Engineer: The target is a CBS domain-containing protein from Bacillales.

Target sequence: MAKTLKDIMSTDIVTVTLEEHIYGIALKMKEHDTGFIPVVEGRKLIGVVTDRDLVVRGYAEKHSGSTSVTEVMTKDIQTVTPDTTVDEAAKLMAKDQIRRLPVVENGELVGVVAIGDLAVRSSYEDEAGQALSEISENHATQNL

Starting minibinder sequence: MTRKEKRRRMNSISATHYAGLDEAETDEQRYRIFLRAARQAAALVDSPAIERELREVEEKGLEGVHERMARLALAMIDWLNANQ

A model of the two together, with the target as the first chain:
């Protein structure tokens, strides 16, 4: 029986709202040792922001730390469900060069899965292992 | 050092460097912040991208330091993403 994301996703999710700004996001990333923070309204996923976004869309465009999260977040985000299999998620991550996927159920953010979580489960099929290898080789050029 | 400990330390270096990006007002401050982060990161991990940035600052000094701070930030972020 194939494993699904429900079995491996993180459910203790660090999020921010649209009222947040770049400096506050950077503090949360440091405090929680994460480079990926979903932006939510209530429980609804609105966007995501990464540590890379803070540099490329924030600093590189000379925005200050008081700049709104909306200036740096990504709104066009790929999501999956808790019933998505590990193999399906790995293929999607490899195809689109994504390191993190929000897990959504009934319109609500319920988890996050990272490609590294799949690496810990290296007993999965060869496709998951190949996806990790491809992502590691190419990741410096395209991040979510 | 475990992978988890190395990642935690890199995350701290990266976050401190990012805070410096926002706080720096002069190129001399940017240069000092860059060197501290680059030396700490290069001592912690074996990253060609980080080593290249450290080499280039020895040649360029203050020239292009604003852009170089961003490139170092991205190099550390890329390492963190590759080593989850």

Analyst: All structures and binding outcomes here are computed predictions, not measurements.

Engineer: What is the expected effect of changing the binder's Y to W at position 18 and L to V at 74?

Analyst: Much weaker predicted binding, so the start remains the working design. Binder Y18 lies against target I22, A26, L54 and V55, hydrogen bonding to L54's backbone, while binder L74 meets target R52, V55 and V56. The candidate has no reliable placement, and neither substitution can be blamed alone.

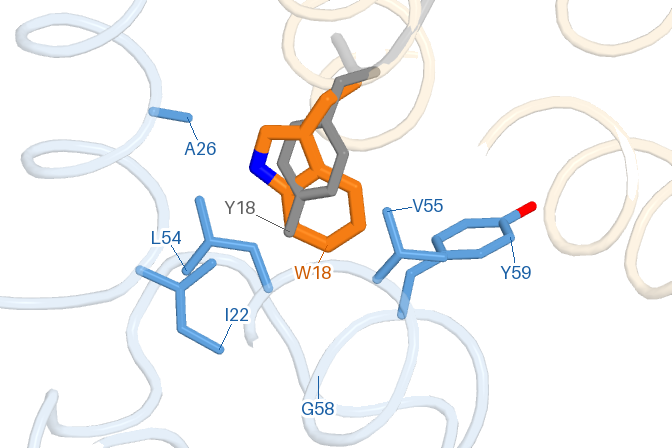
Y to W at binder position 18 near target I22, A26, L54 and V55, with the old side chain gray, the new orange and target residues blue. Only one of the repeated predictions is pictured each time, with dashes for its possible hydrogen bonds; the discussion ignores those that don't recur across predictions.

Engineer: How would you classify M to A at position 69 with N to D at 81?

Analyst: Strongly enhancing for predicted affinity, and both enter the working design. Binder position 69 only grazes target Y59 either way. Binder D81 trades a hydrogen bond to target R99's backbone for salt bridges with target R52 and R99. Matching their positive charge plausibly helps, though the substitutions are not separated.

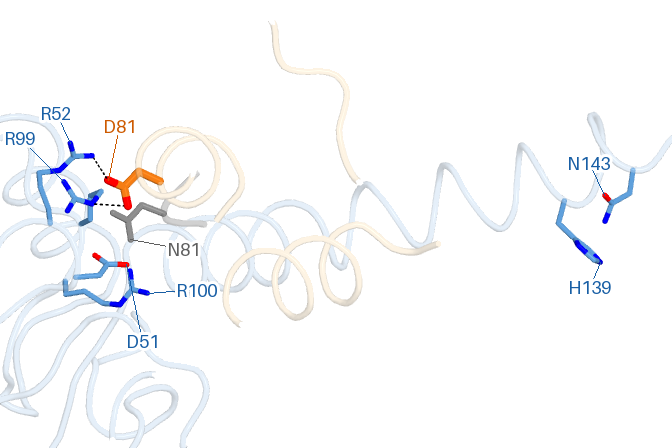
N to D at binder position 81, near target R52 and R99.

Engineer: Would R to E at position 7, H to Q at 66 and I to Y at 77 help or hurt?

Analyst: They are predicted to hurt badly, leaving no dependable bound arrangement. Replacing binder R7 could ease repulsion from target R100. However, binder H66 hydrogen bonds to target Y59, and binder I77 fits against target D51 and R52, where tyrosine may be too bulky.

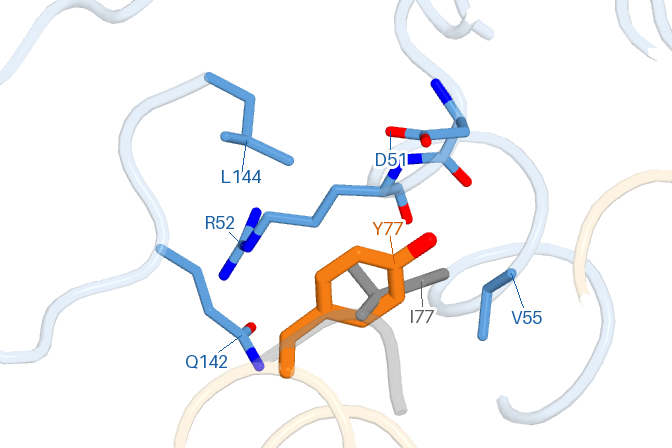
I to Y at binder position 77, near target D51, R52 and V55.

Engineer: What should I expect from I to E at position 77 with D to Q at 78?

Analyst: Sharply diminished predicted binding, with no convincing complex. Neutral glutamine cannot keep binder D78's salt bridge to target R52, and glutamate at 77 would put negative charge beside target D51. Either could contribute.

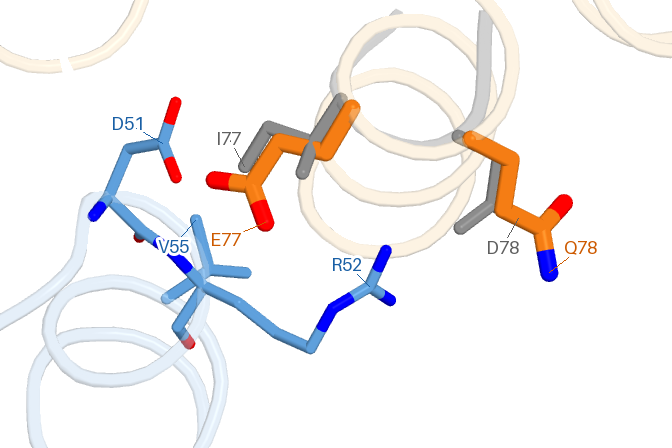
I to E at binder position 77 and D to Q at 78, overlaid on the earlier pose near target D51, R52 and V55.

Engineer: Is A to V at position 73 enhancing, neutral or detrimental?

Analyst: Enhancing for modelled affinity, so it joins the working design. Alanine touches target V55, while valine also reaches Y59, probably filling that hydrophobic surface better. The binder shifts, and its R8 gains a salt bridge with target D33.

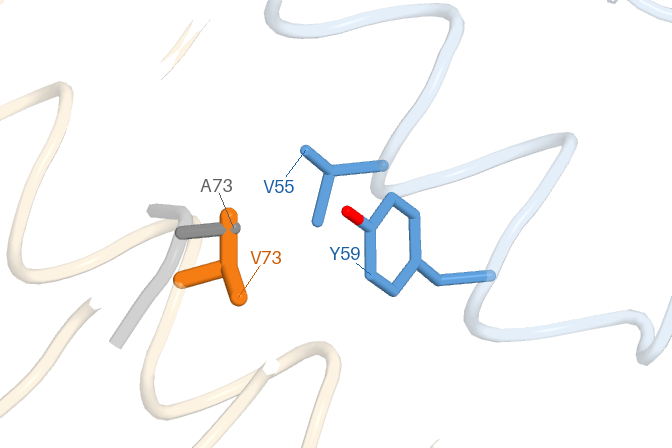
A to V at binder position 73, near target V55 and Y59.

Engineer: Does L to K at position 21 help or hurt?

Analyst: It hurts predicted binding greatly. Binder L21 rests against target S64 in the working design, and the candidate cannot be placed with confidence. Lysine may bring a charge into a spot better suited to a nonpolar side chain.

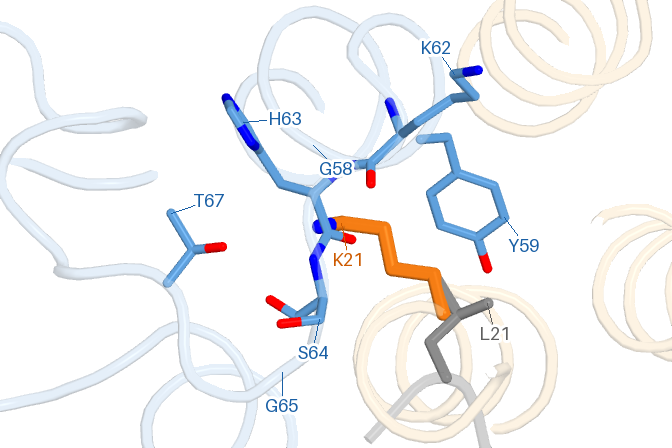
L to K at binder position 21, overlaid on the earlier pose near target Y59, K62 and S64.

Engineer: What is expected from K to W at position 4, D to E at 78 and D to Q at 81?

Analyst: A large loss of predicted binding, with no trustworthy placement. Binder K4 only brushes target D33, but binder D78 and D81 both form salt bridges with target R52. Lengthening one acid and neutralizing the other may disrupt that pairing.

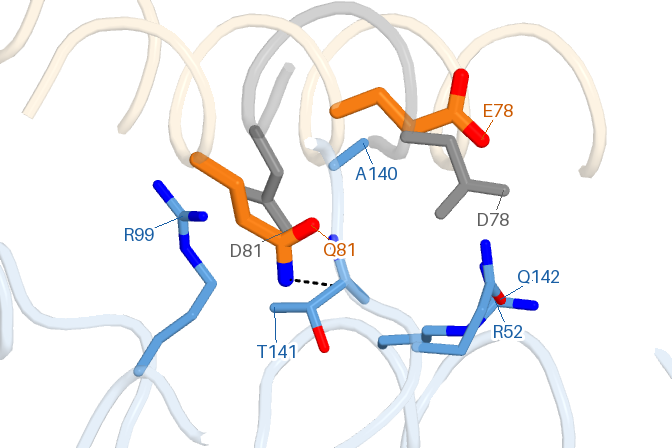
D to Q at binder position 81 and D to E at 78, near target R52 and R99.

Engineer: How do you classify Y to W at position 18, A to I at 37 and A to W at 70?

Analyst: Detrimental to computed affinity. Binder W18 still packs broadly but lacks tyrosine's hydrogen bonds to the backbone of target L54 and Y59, a possible cost. Binder W70 touches target Y59 and A60 as alanine does, and position 37 loses its faint contact with target Y59.

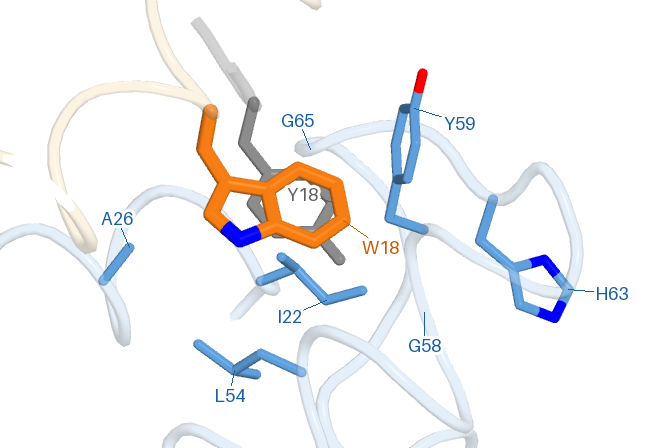
Y to W at binder position 18, near target I22, L54 and Y59.

Engineer: Would R to M at position 8 with D to N at 22 help or hurt?

Analyst: Hurt severely, in the prediction. Binder M8 still touches target D33 but cannot form arginine's salt bridge. Binder N22 loses aspartate's hydrogen bonds to the target loop from S64 to S66, and the binder shifts. These lost polar contacts may explain the drop.

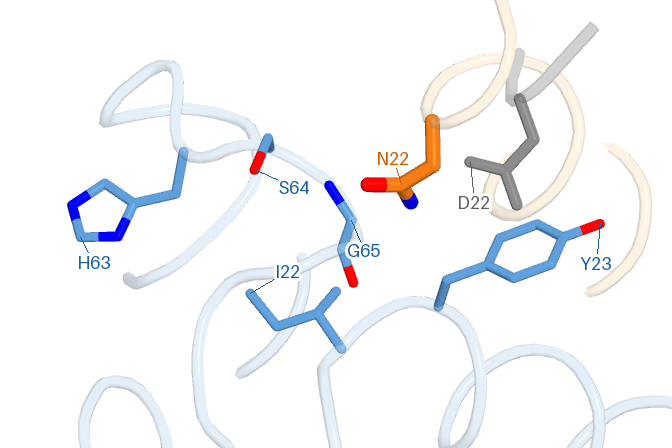
D to N at binder position 22 near target S64 and G65, with the old binder overlaid on the new pose.

Engineer: What is the expected effect of Y to I at position 18, D to L at 22 and Q to D at 84?

Analyst: They are expected to enhance binding, and all enter the working design. The binder repositions, with its I18 giving up tyrosine's hydrogen bonds and nestling against target A26, D51, L54 and V55. Binder L22 trades aspartate's polar contacts for packing against target I22 and Y59, with a backbone hydrogen bond to G65. Binder D84 forms salt bridges with target R99 and R100, where glutamine hardly reaches R99. Packing and charge may both contribute.

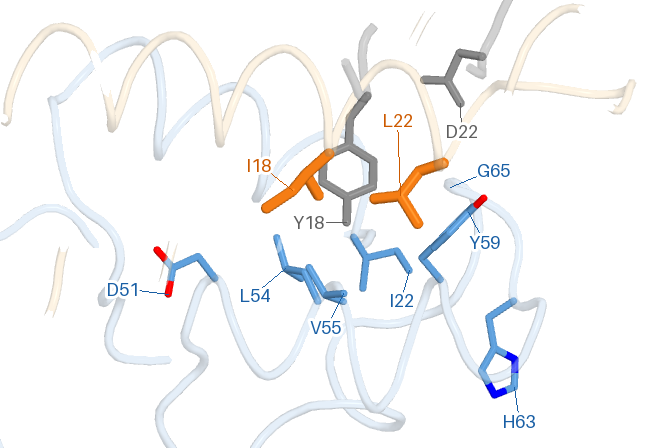
Y to I at binder position 18 and D to L at 22 near target I22, L54, V55 and Y59, with the old binder overlaid on the new pose.

Engineer: Is I to M at position 18 with E to F at 23 enhancing, neutral or detrimental?

Analyst: About neutral for predicted affinity, so neither is kept. Binder M18 retains target L54 and V55, exchanging A26 and D51 for Y59. Binder F23 retains target Y23 and adds G65 and S66, without evident net benefit.

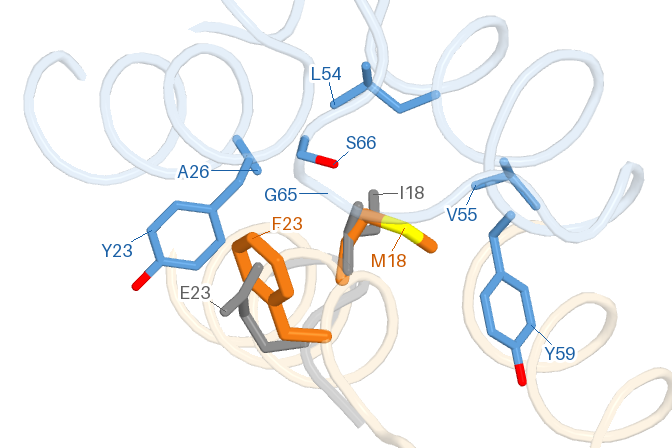
I to M at binder position 18 and E to F at 23, near target Y23, L54, V55 and Y59.

Engineer: Do S to P at position 12 and I to F at 18 help or hurt?

Analyst: They hurt modelled binding. Binder F18 keeps most of isoleucine's partners, swapping target D51 for Y59. Binder P12 loses serine's light touch on target K30, and nearby binder N11 loses its hydrogen bond to target M29's backbone. Proline may be distorting the first helix.

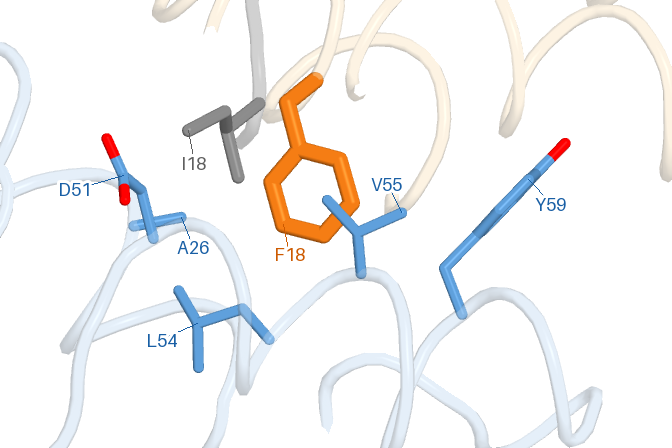
I to F at binder position 18, near target A26, L54, V55 and Y59.

Engineer: What should S to Q at position 12 do to binding?

Analyst: Essentially no effect is expected, so serine stays. Binder Q12 turns a marginal contact with target K30 into packing and a hydrogen bond to its backbone. Binder T16 loses its own hydrogen bond to that lysine, perhaps cancelling the gain.

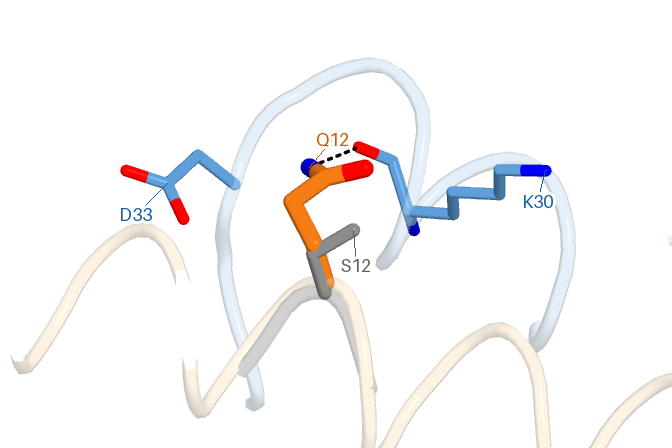
S to Q at binder position 12, near target K30 and D33.

Engineer: How would you classify L to F at position 22, L to H at 74 and D to N at 78?

Analyst: Detrimental to predicted affinity. Binder F22 keeps target I22 and Y59 and adds L54 and G58. But binder H74 loses leucine's close fit against target V55 and V56, and binder N78 reduces the salt bridge with target R52 to a hydrogen bond. Those losses plausibly dominate.

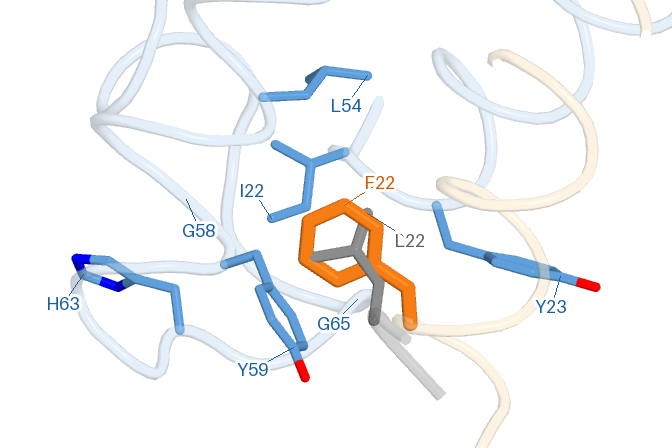
L to F at binder position 22, near target I22, L54, G58 and Y59.

Engineer: Would N to Y at position 11 with I to A at 18 help or hurt?

Analyst: They are predicted to hurt greatly. Binder Y11 touches target D33 and T34 but loses asparagine's hydrogen bonds to D33 and the M29 backbone. Binder A18 makes no lasting contact, apparently too short to reach the patch isoleucine covers.

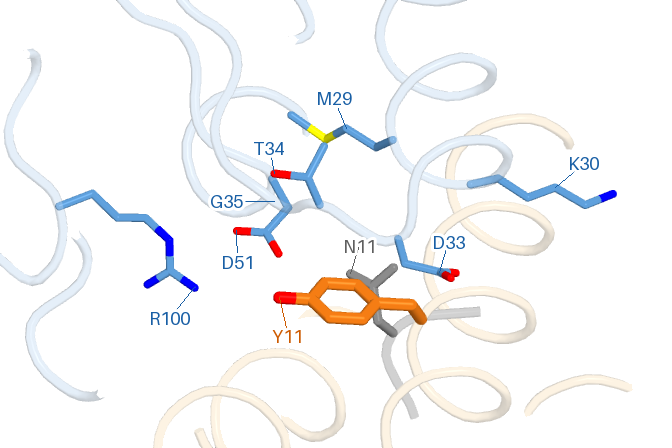
N to Y at binder position 11, near target M29, D33 and T34.

Engineer: What is expected from R to I at position 8, A to G at 19 and L to Y at 22?

Analyst: Diminished predicted binding. Binder Y22 gains hydrogen bonds to the backbone of target L54 and Y59, but binder I8 and G19 largely lose contact with target D33 and Y23, respectively. Glycine may also loosen the helix.

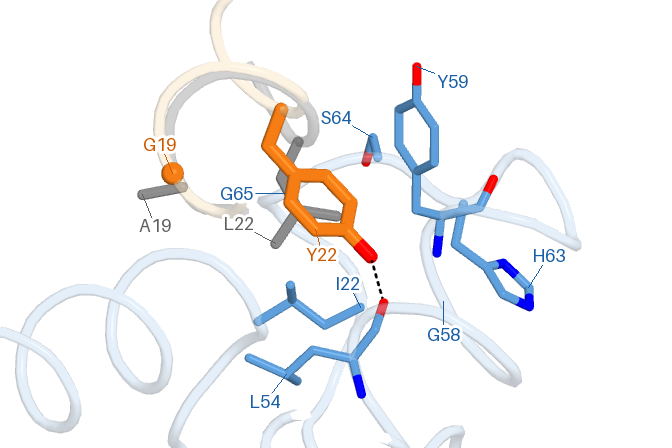
L to Y at binder position 22 and A to G at 19, with target I22, L54, Y59 and G65.

Engineer: Is I to S at position 18 with H to V at 66 enhancing, neutral or detrimental?

Analyst: Detrimental to computed affinity. The binder's small, polar S18 only skims target V55. Binder V66 still touches target Y59 but loses the hydrogen bonds to it and the contact with target K62. Either loss could matter.

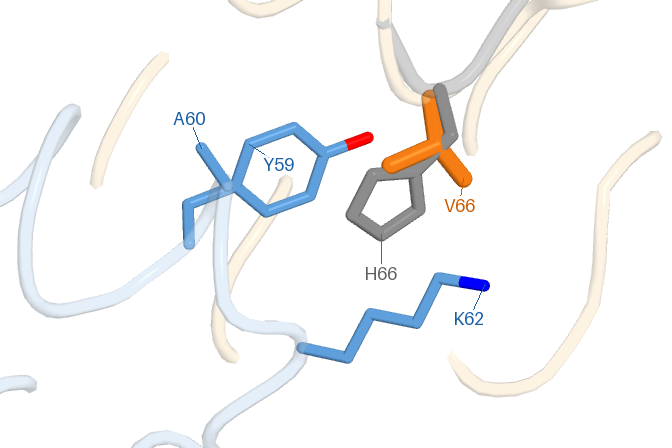
H to V at binder position 66, near target Y59, A60 and K62.

Engineer: Which design ranks best overall?

Analyst: The one carrying I18, L22, A69, V73, D81 and D84. It is predicted to bind far better than the start, with a confidently modelled interface.

Its sequence: MTRKEKRRRMNSISATHIAGLLEAETDEQRYRIFLRAARQAAALVDSPAIERELREVEEKGLEGVHERAARLVLAMIDWLDAND

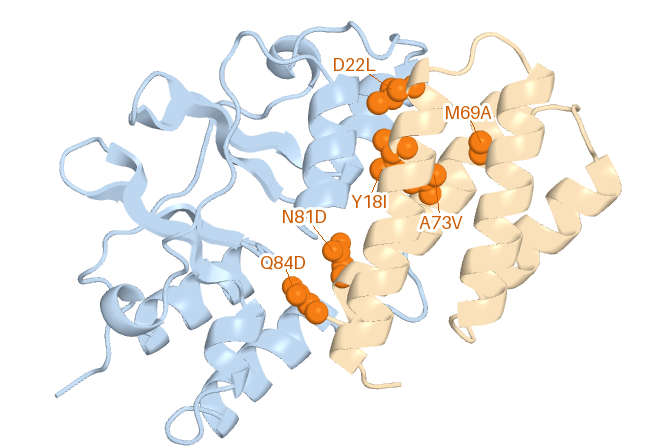
The final complex, with the target pale blue, the binder pale orange and side chains that differ from the start as orange spheres.

Engineer: What does this target want from a binder?

Analyst: The predictions favor a hydrophobic face built from binder positions 18, 21, 22, 73 and 74, covering target I22, A26, L54, V55, V56 and Y59. Medium-sized aliphatic side chains suit it, including valine over alanine at 73. Beside it, they favor binder I77 against target D51 and R52, and aspartates at 78, 81 and 84 facing target R52, R99 and R100. Binder N11 and H66 supply hydrogen bonds to target D33 and Y59, respectively.

They disfavor lysine at binder position 21. Less certainly, because these substitutions come in combinations, they argue against tryptophan or very small residues at 18, proline or glycine in the first helix, replacing the aliphatic residues at 74 and 77 with polar ones, and neutralizing 78 or 81.